Target, virion structural protein (the sequence may be one domain of it): MPVAIPYGNSYYYTDEFKTIIRSCKEILLSQAAFSAFADDSIKFAYKYNFHKFLRNLGGDNPTIPEELIWVTSFINNMENPNADFTKIPGLFTVTKEQVDSVIQVTRVRRE

Starting binder: SLRALRRRIAKLPPAAAQIMEAFQKKYGGKMSKEFKEFEKSVQGANAKEFADKVIAVLEKAMEKGIDIKEFEKALDKLQ

Predicted starting complex, target first:
Amino acid sequence: MPVAIPYGNSYYYTDEFKTIIRSCKEILLSQAAFSAFADDSIKFAYKYNFHKFLRNLGGDNPTIPEELIWVTSFINNMENPNADFTKIPGLFTVTKEQVDSVIQVTRVRRE
Amino acid sequence: SLRALRRRIAKLPPAAAQIMEAFQKKYGGKMSKEFKEFEKSVQGANAKEFADKVIAVLEKAMEKGIDIKEFEKALDKLQ
Repeated sequence: MPVAIPYGNSYYYTDEFKTIIRSCKEILLSQAAFSAFADDSIKFAYKYNFHKFLRNLGGDNPTIPEELIWVTSFINNMENPNADFTKIPGLFTVTKEQVDSVIQVTRVRRE
Repeated sequence: SLRALRRRIAKLPPAAAQIMEAFQKKYGGKMSKEFKEFEKSVQGANAKEFADKVIAVLEKAMEKGIDIKEFEKALDKLQ
């Protein structure tokens, strides 16, 4: 019997979601895209506030919703939001669609 | 071997990216064209593509007599 998989805001806060994501670092990195930081001045404007920096990537069209920012931090080894990220040349970024796809495939295999 | 190193880079590409920045700063005078091409080539790359481009730069470094074991040892320290 197929199980309806909840998506969106409430599921992203479940322990199941977090457990799956933490087991899928290599898969997420295999799908991620490297984005080099072209302008060091923007990095210094957000120094010590990495999550605010990620929220402002993409301007009017953010690539990942706020509730999933931690996923991008996790796959780039930047889980301390106060870490000094100005020394890294760029980030491997994922989209909401890529995260949802990994979850869907992983949950199906378990069921 | 370069094949084994490629696999390591593809599994942990953020660490390799950090090391490439340091490598570029140290050897940029000798390899400025190669690093410029690298920067262009890695935009939008996934982990496997990124690893391939890093290996290509390391091969050019070996042609110029640069010891790539320095890169591998740095990767060990960041893991």

Every structure and every outcome below is computed: a change in binding here is a prediction, not something measured at the bench.

## Mutant 1: Glu21→Phe, Val42→Leu, Gln43→Ser

This mutant makes three mutations to the starting design, two in the binder's second helix and one in the loop after it. By the model, it is far less likely to bind, so the starting design remains the running best. There, Glu21 rests against the target's Pro89, Val42 covers the target's Phe34, and the side chain of Gln43 hydrogen-bonds to the backbone of the target's Ala36. With all three replaced, the model no longer settles on a trustworthy placement, so no new contacts can be read. Serine is shorter than glutamine and may not reach Ala36, but the trial cannot separate that loss from the other two changes.

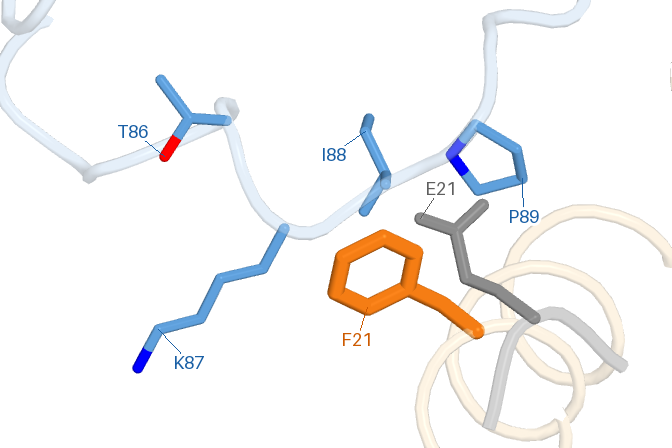
Glu21→Phe near the target's Thr86, Lys87, Ile88 and Pro89, with the old side chain in gray, the new one in orange and the target in blue. In every panel, a dashed line is a polar contact in that particular model; the discussion ignores those that don't recur across predictions.

## Mutant 2: Pro13→Ser

A single mutation changes Pro13, in the binder's second helix, to serine. The predicted effect is close to neutral, and the running best stays as it is. Proline touches the target's Leu29 and Phe92; serine keeps only Phe92. Elsewhere, the binder's Lys11 gains a salt bridge with the target's Glu26, and Gln43 gains contact with the target's Ala36. These gains may offset the lost Leu29 contact.

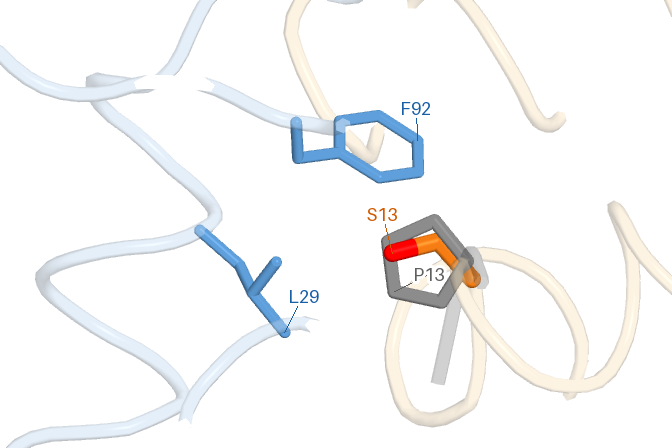
Pro13→Ser beside the target's Leu29 and Phe92.

## Mutant 3: Lys11→Tyr, Gln43→Ser, Phe50→Met

These mutations fall in the binder's first helix, its loop and its third helix. The mutant ranks far lower than the running best, which is kept. Before the change, Lys11 lies against the target's Glu26, Gln43 holds the backbone of the target's Ala36, and Phe50 sits against the target's Phe34 and Phe92. Afterward, no reliable placement emerges. Methionine gives up the aromatic ring that faces two target phenylalanines, which may matter, but the loss of Gln43 is an equally open explanation.

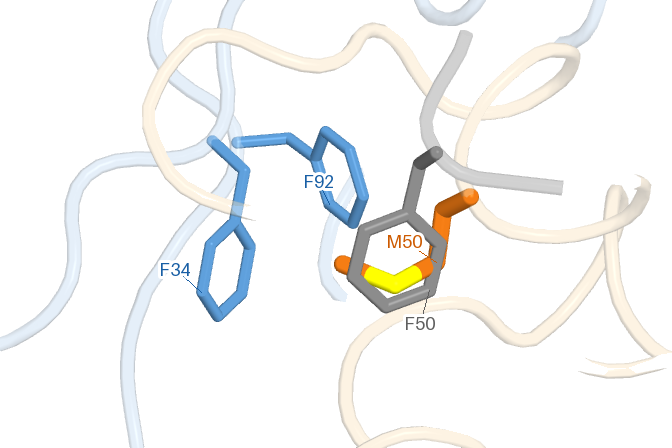
Phe50→Met facing the target's Phe34 and Phe92.

## Mutant 4: Pro13→Ala

Position 13 changes again, this time to alanine. The modelled interface improves, and alanine is carried forward in a new running best. As with serine, the contact with the target's Leu29 disappears, the one with Phe92 remains, and the binder's Lys11 forms a salt bridge with the target's Glu26. The contacts therefore do not show why alanine outranks serine. One possible reason is polarity: alanine places no hydroxyl group beside the greasy Phe92.

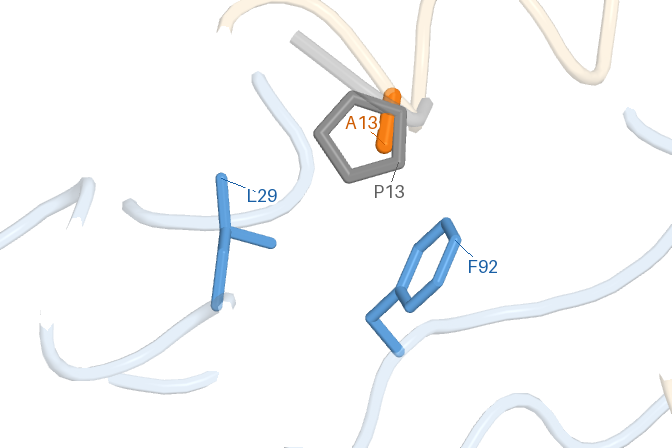
Pro13→Ala beside the target's Leu29 and Phe92.

## Mutant 5: Ala13→Leu, Ala45→Met, Ala47→Trp

Three binder alanines, in the second helix, the loop and the third helix, become larger residues. The mutant is expected to have greatly reduced affinity, and the running best stands. In that design Ala13 touches the target's Phe92, the backbone of Ala45 hydrogen-bonds with that of the target's Phe34, and Ala47 both bonds backbone to backbone with the target's Leu29 and rests against it. None of this survives in a dependable model. The added bulk may not fit so close to the target, though the trial does not say which position suffers most.

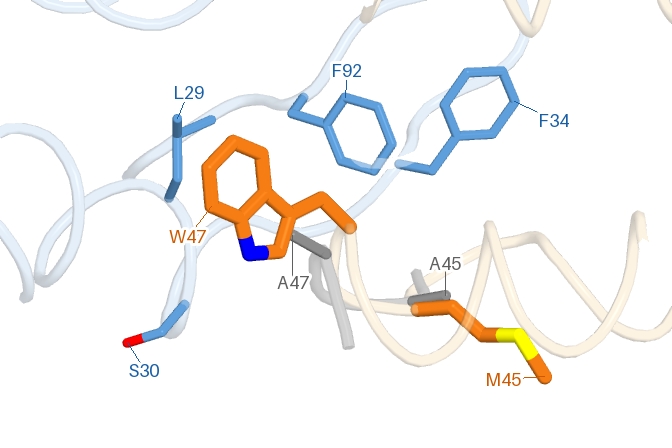
Ala47→Trp and Ala45→Met near the target's Leu29, Ser30, Phe34 and Phe92.

## Mutant 6: Asn46→Ser

This mutant changes one residue in the loop before the binder's third helix. It ranks lower, and Asn46 is retained. The asparagine side chain hydrogen-bonds to the backbone of the target's Ser30 and lies against that residue. Serine makes only faint contact with the target's Ser30, Ala32 and Phe92. Its shorter side chain probably cannot replace the lost bond.

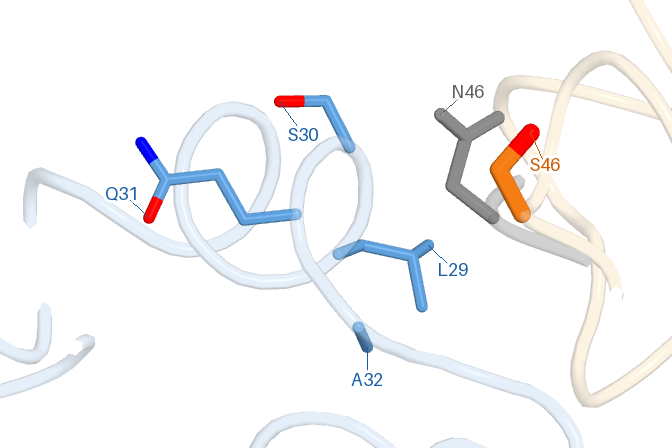
Asn46→Ser near the target's Leu29, Ser30, Gln31 and Ala32.

## Mutant 7: Ala45→Phe, Asn46→Gly, Ala47→Leu

Three neighboring binder residues, running from the loop into the third helix, change together. The modelled interface deteriorates severely, leaving the running best unchanged. The original stretch pairs its backbone with the target's Phe34 and Leu29 through Ala45 and Ala47, while the Asn46 side chain holds the backbone of the target's Ser30. Glycine has no side chain with which to keep that last bond. This probably contributes, but the larger residues on either side may do as much harm, and no confident placement is left to examine.

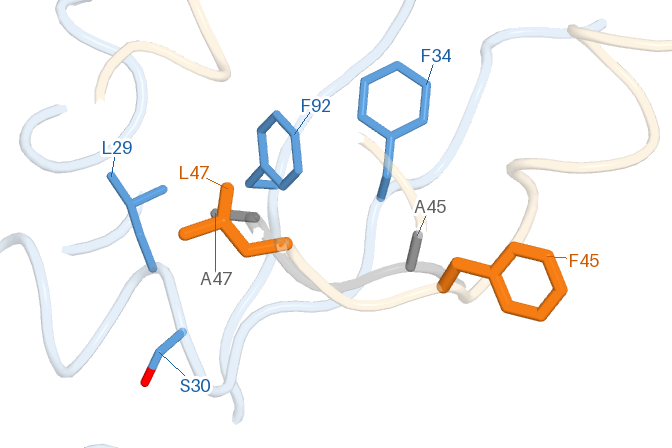
Ala47→Leu and Ala45→Phe near the target's Leu29, Ser30, Phe34 and Phe92.

## Mutant 8: Ala17→Leu

A single alanine in the binder's second helix grows into leucine. The predicted effect is negative, so alanine stays. Leucine still touches the same target residues, Phe34 and Pro89, but the binder's Phe50 loses its contact with Phe34. The larger side chain may be crowding Phe50 away from a surface the two residues share.

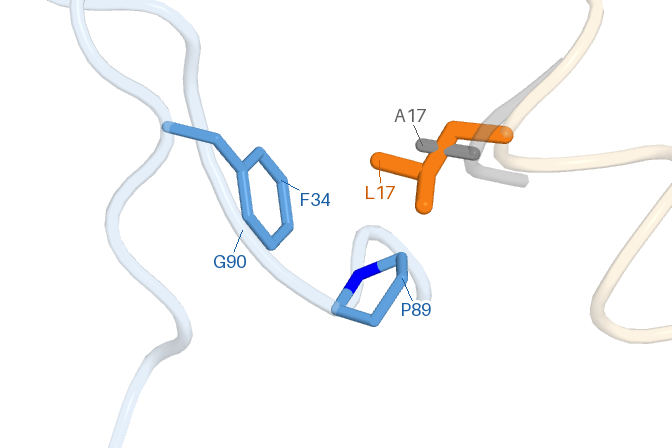
Ala17→Leu near the target's Phe34, Pro89 and Gly90.

## Mutant 9: Ala47→Val, Phe50→Tyr, Lys64→Tyr

All three mutations lie in the binder's third helix. The mutant is more likely to bind, by the model, and all three are carried forward in a new running best. Val47 gives up the backbone bond to the target's Leu29 but still covers that residue and adds contact with Phe92. Tyr50 keeps both of Phe50's partners, the target's Phe34 and Phe92. Position 64 has no steady target contact before or after. The gain comes despite losses elsewhere: Lys11 lets go of the target's Glu26, and Ala17 loses firm contact with Phe34. Valine's extra nonpolar surface may help, but the trial does not isolate it.

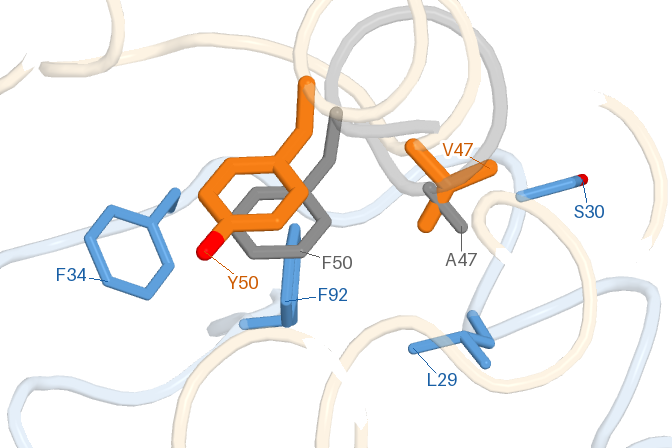
Ala47→Val and Phe50→Tyr near the target's Leu29, Ser30, Phe34 and Phe92.

## Mutant 10: Gln18→Glu

A neutral side chain in the binder's second helix gains a negative charge. The mutation is expected to reduce affinity, and Gln18 remains. Glutamine only grazes the target's Ile88 and Pro89; glutamate only grazes Lys87 and Pro89. Being near a positively charged lysine might seem favorable for glutamate, yet the prediction goes the other way, and these faint contacts do not explain why.

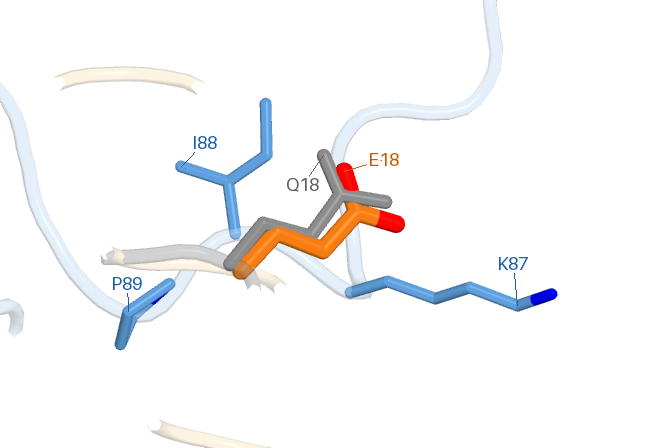
Gln18→Glu near the target's Lys87, Ile88 and Pro89.

## Mutant 11: Ala13→Glu, Gly44→Ala, Asn46→Lys

One mutation is in the binder's second helix and two are in the loop that follows. The mutant ranks far below the running best, which does not change. Here Ala13 meets the target's Phe92, Gly44 bonds backbone to backbone with the target's Phe34, and Asn46 now has only light contact with the target's Ser30, Ala32 and Phe92. The variant yields no trustworthy placement. Putting a charged glutamate against nonpolar Phe92 is a plausible problem, but the two loop changes could be just as costly.

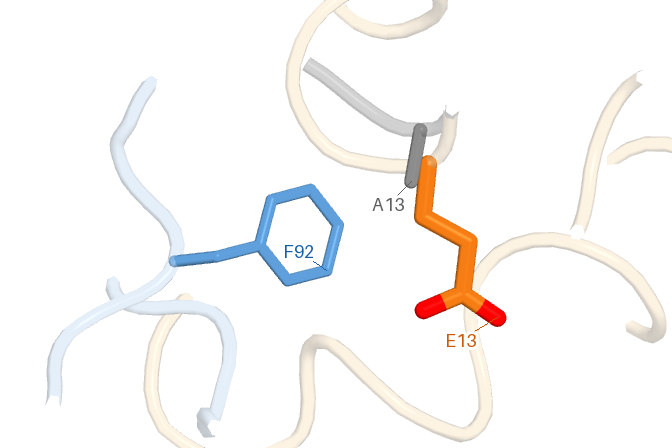
Ala13→Glu near the target's Phe92, with the variant laid onto the earlier design's pose.

## Mutant 12: Ala17→Leu, Gln18→Ile, Ala45→Gly

Two adjacent residues in the binder's second helix change along with one in the loop. The predicted effect is strongly negative, and none of the mutations is kept. In the running best, Ala17 lightly touches the target's Phe34 and Pro89, Gln18 grazes Ile88 and Pro89, and Ala45 shares a backbone bond with Phe34. The mutant has no reliable modelled placement. Ala17→Leu alone is already predicted to be harmful, so its added size may contribute here, but the shares of the other two remain unknown.

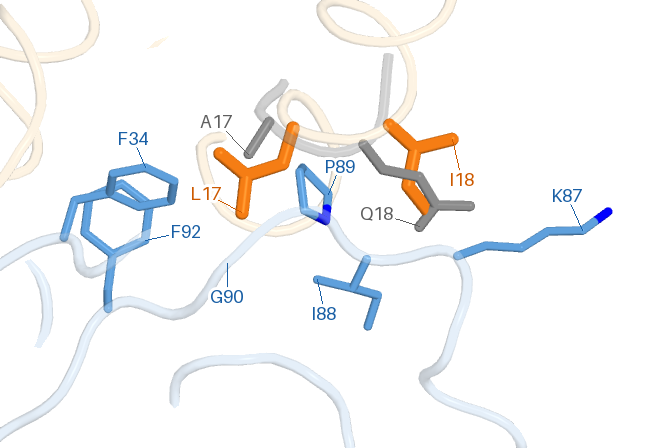
Ala17→Leu and Gln18→Ile near the target's Phe34, Lys87, Ile88, Pro89, Gly90 and Phe92.

## Mutant 13: Pro14→Ala, Ala17→Ile, Ala45→Glu

This mutant alters two positions in the binder's second helix and one in its loop. It is much less likely to bind, by the model, so the running best holds. Pro14 normally covers the target's Leu29, Asn76 and Phe92, Ala17 lightly touches Phe34 and Pro89, and Ala45 pairs its backbone with Phe34. No dependable placement remains to show what replaces them. Alanine offers less nonpolar surface than Pro14, one possible weakness among three untangled changes.

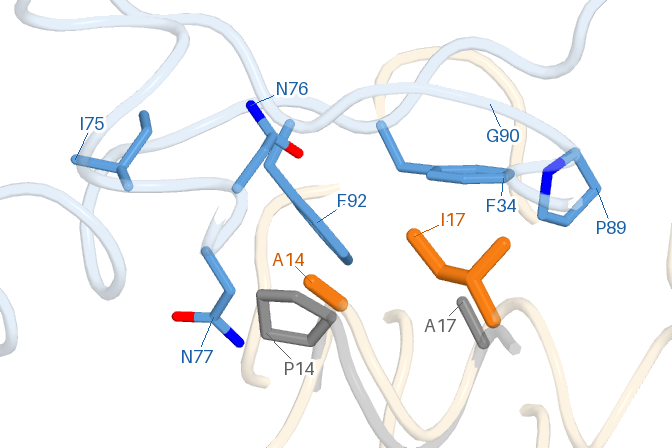
Pro14→Ala and Ala17→Ile near the target's Phe34, Ile75, Asn76, Asn77, Pro89, Gly90 and Phe92.

## Mutant 14: Glu21→Tyr, Gln24→Lys, Val57→Phe

Two mutations lie in the binder's second helix and one in its third. The mutant ranks higher, and all three are carried forward in a new running best. Glu21 touches only the target's Pro89. Tyr21 hydrogen-bonds to the target's Asp40 and also lies against Asp40, Lys87, Ile88 and Pro89. Tyrosine's size and its mix of ring and hydroxyl probably suit this varied patch. Positions 24 and 57 make no steady target contact before or after, but the trial does not rule out a contribution from them.

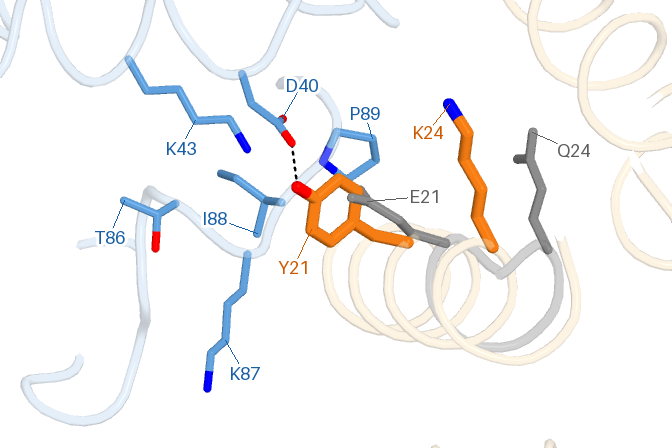
Glu21→Tyr and Gln24→Lys near the target's Asp40, Lys43, Thr86, Lys87, Ile88 and Pro89.

## Mutant 15: Gly44→Val, Ala45→Met, Val47→Tyr

Larger residues enter the binder's loop and the start of its third helix. The modelled interface deteriorates badly, and the running best is retained. Gly44 and Ala45 both bond through their backbones with the target's Phe34, while Val47 covers Leu29 and Phe92. The model finds no confident arrangement for the mutant. Added bulk may disturb this close backbone pairing, though the three positions cannot be judged separately.

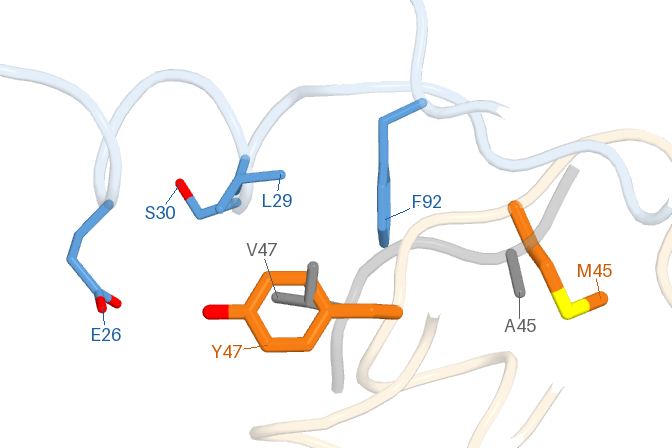
Val47→Tyr and Ala45→Met near the target's Glu26, Leu29, Ser30 and Phe92.

## Mutant 16: Val47→Ala

This mutant returns position 47 to its original alanine. The predicted effect is roughly nil, and valine stays in the running best. Alanine loses contact with the target's Phe92 but regains the backbone bond with Leu29. Other binder residues also gain contacts: Gln18 with the target's Lys87, Tyr21 through a hydrogen bond to Lys43, and Asn46 through its side chain to the backbone of Ser30. Valine's larger nonpolar surface and alanine's additional bonds may roughly balance.

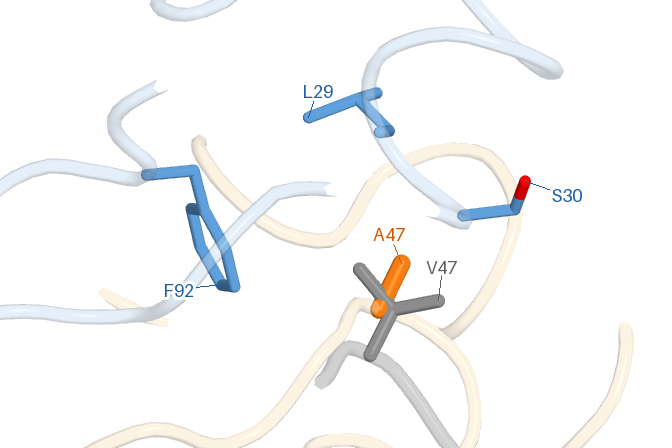
Val47→Ala near the target's Leu29, Ser30 and Phe92.

## Mutant 17: Pro14→Val, Met31→Tyr, Tyr50→Phe

Two mutations are in the binder's second helix and one is in its third. Predicted affinity drops sharply, and the running best is unchanged. Yet Val14 keeps Pro14's contacts with the target's Leu29, Asn76 and Phe92, Phe50 keeps Tyr50's contacts with Phe34 and Phe92, and position 31 has no steady contact either way. Nearby, Ala17 exchanges Pro89 for Phe34, while Gln18 and Tyr21 both lose Ile88. These modest shifts do not fully explain so large a drop.

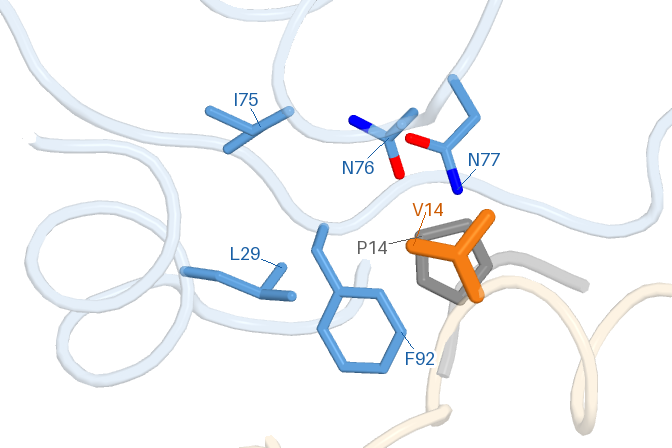
Pro14→Val near the target's Leu29, Ile75, Asn76, Asn77 and Phe92.

## The best design

The overall best is mutant 14, which ranks far higher than the starting design. It combines Pro13→Ala, Ala47→Val, Phe50→Tyr, Lys64→Tyr, Glu21→Tyr, Gln24→Lys and Val57→Phe.

Final binder: SLRALRRRIAKLAPAAAQIMYAFKKKYGGKMSKEFKEFEKSVQGANVKEYADKVIAFLEKAMEYGIDIKEFEKALDKLQ

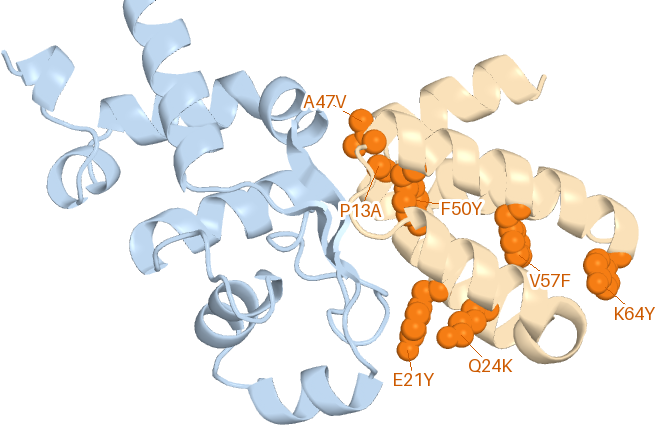
The whole final complex, with the target in pale blue, the binder in pale orange and the side chains that differ from the start as orange spheres.

## What this target wants from a binder

The predictions favor a compact, mostly nonpolar surface against the target's Leu29, Phe34 and Phe92. In the binder's second helix, small alanine is the best choice tried at position 13, and alanine also outranks leucine at position 17. Pro14 is worth keeping, since both mutants that replace it fall sharply, although each carries other changes. In the third helix, position 47 accepts valine or alanine about equally, while the mutants with leucine, tryptophan or tyrosine there all do badly in company. An aromatic residue at position 50 is the safer choice; tyrosine appears in the best design, but its advantage over phenylalanine is not isolated.

The loop calls for restraint. Gly44 and Ala45 pair their backbones with the target's Phe34, and every mutant that alters either one ranks far lower, always with other mutations present. Gln43 and Asn46 offer polar side chains that can reach the target's backbone. Asn46→Ser is predicted to be harmful by itself, while the evidence for Gln43 comes only from combinations.

At the edge formed by the target's Asp40, Lys87, Ile88 and Pro89, the predictions favor tyrosine at position 21, with the reservation that it arrived alongside two other mutations. A neutral glutamine at position 18 is preferred to glutamate. Above all, the modelled results advise against crowding the tight positions with bulk, and against changing several contact residues at once when the aim is to learn which one matters.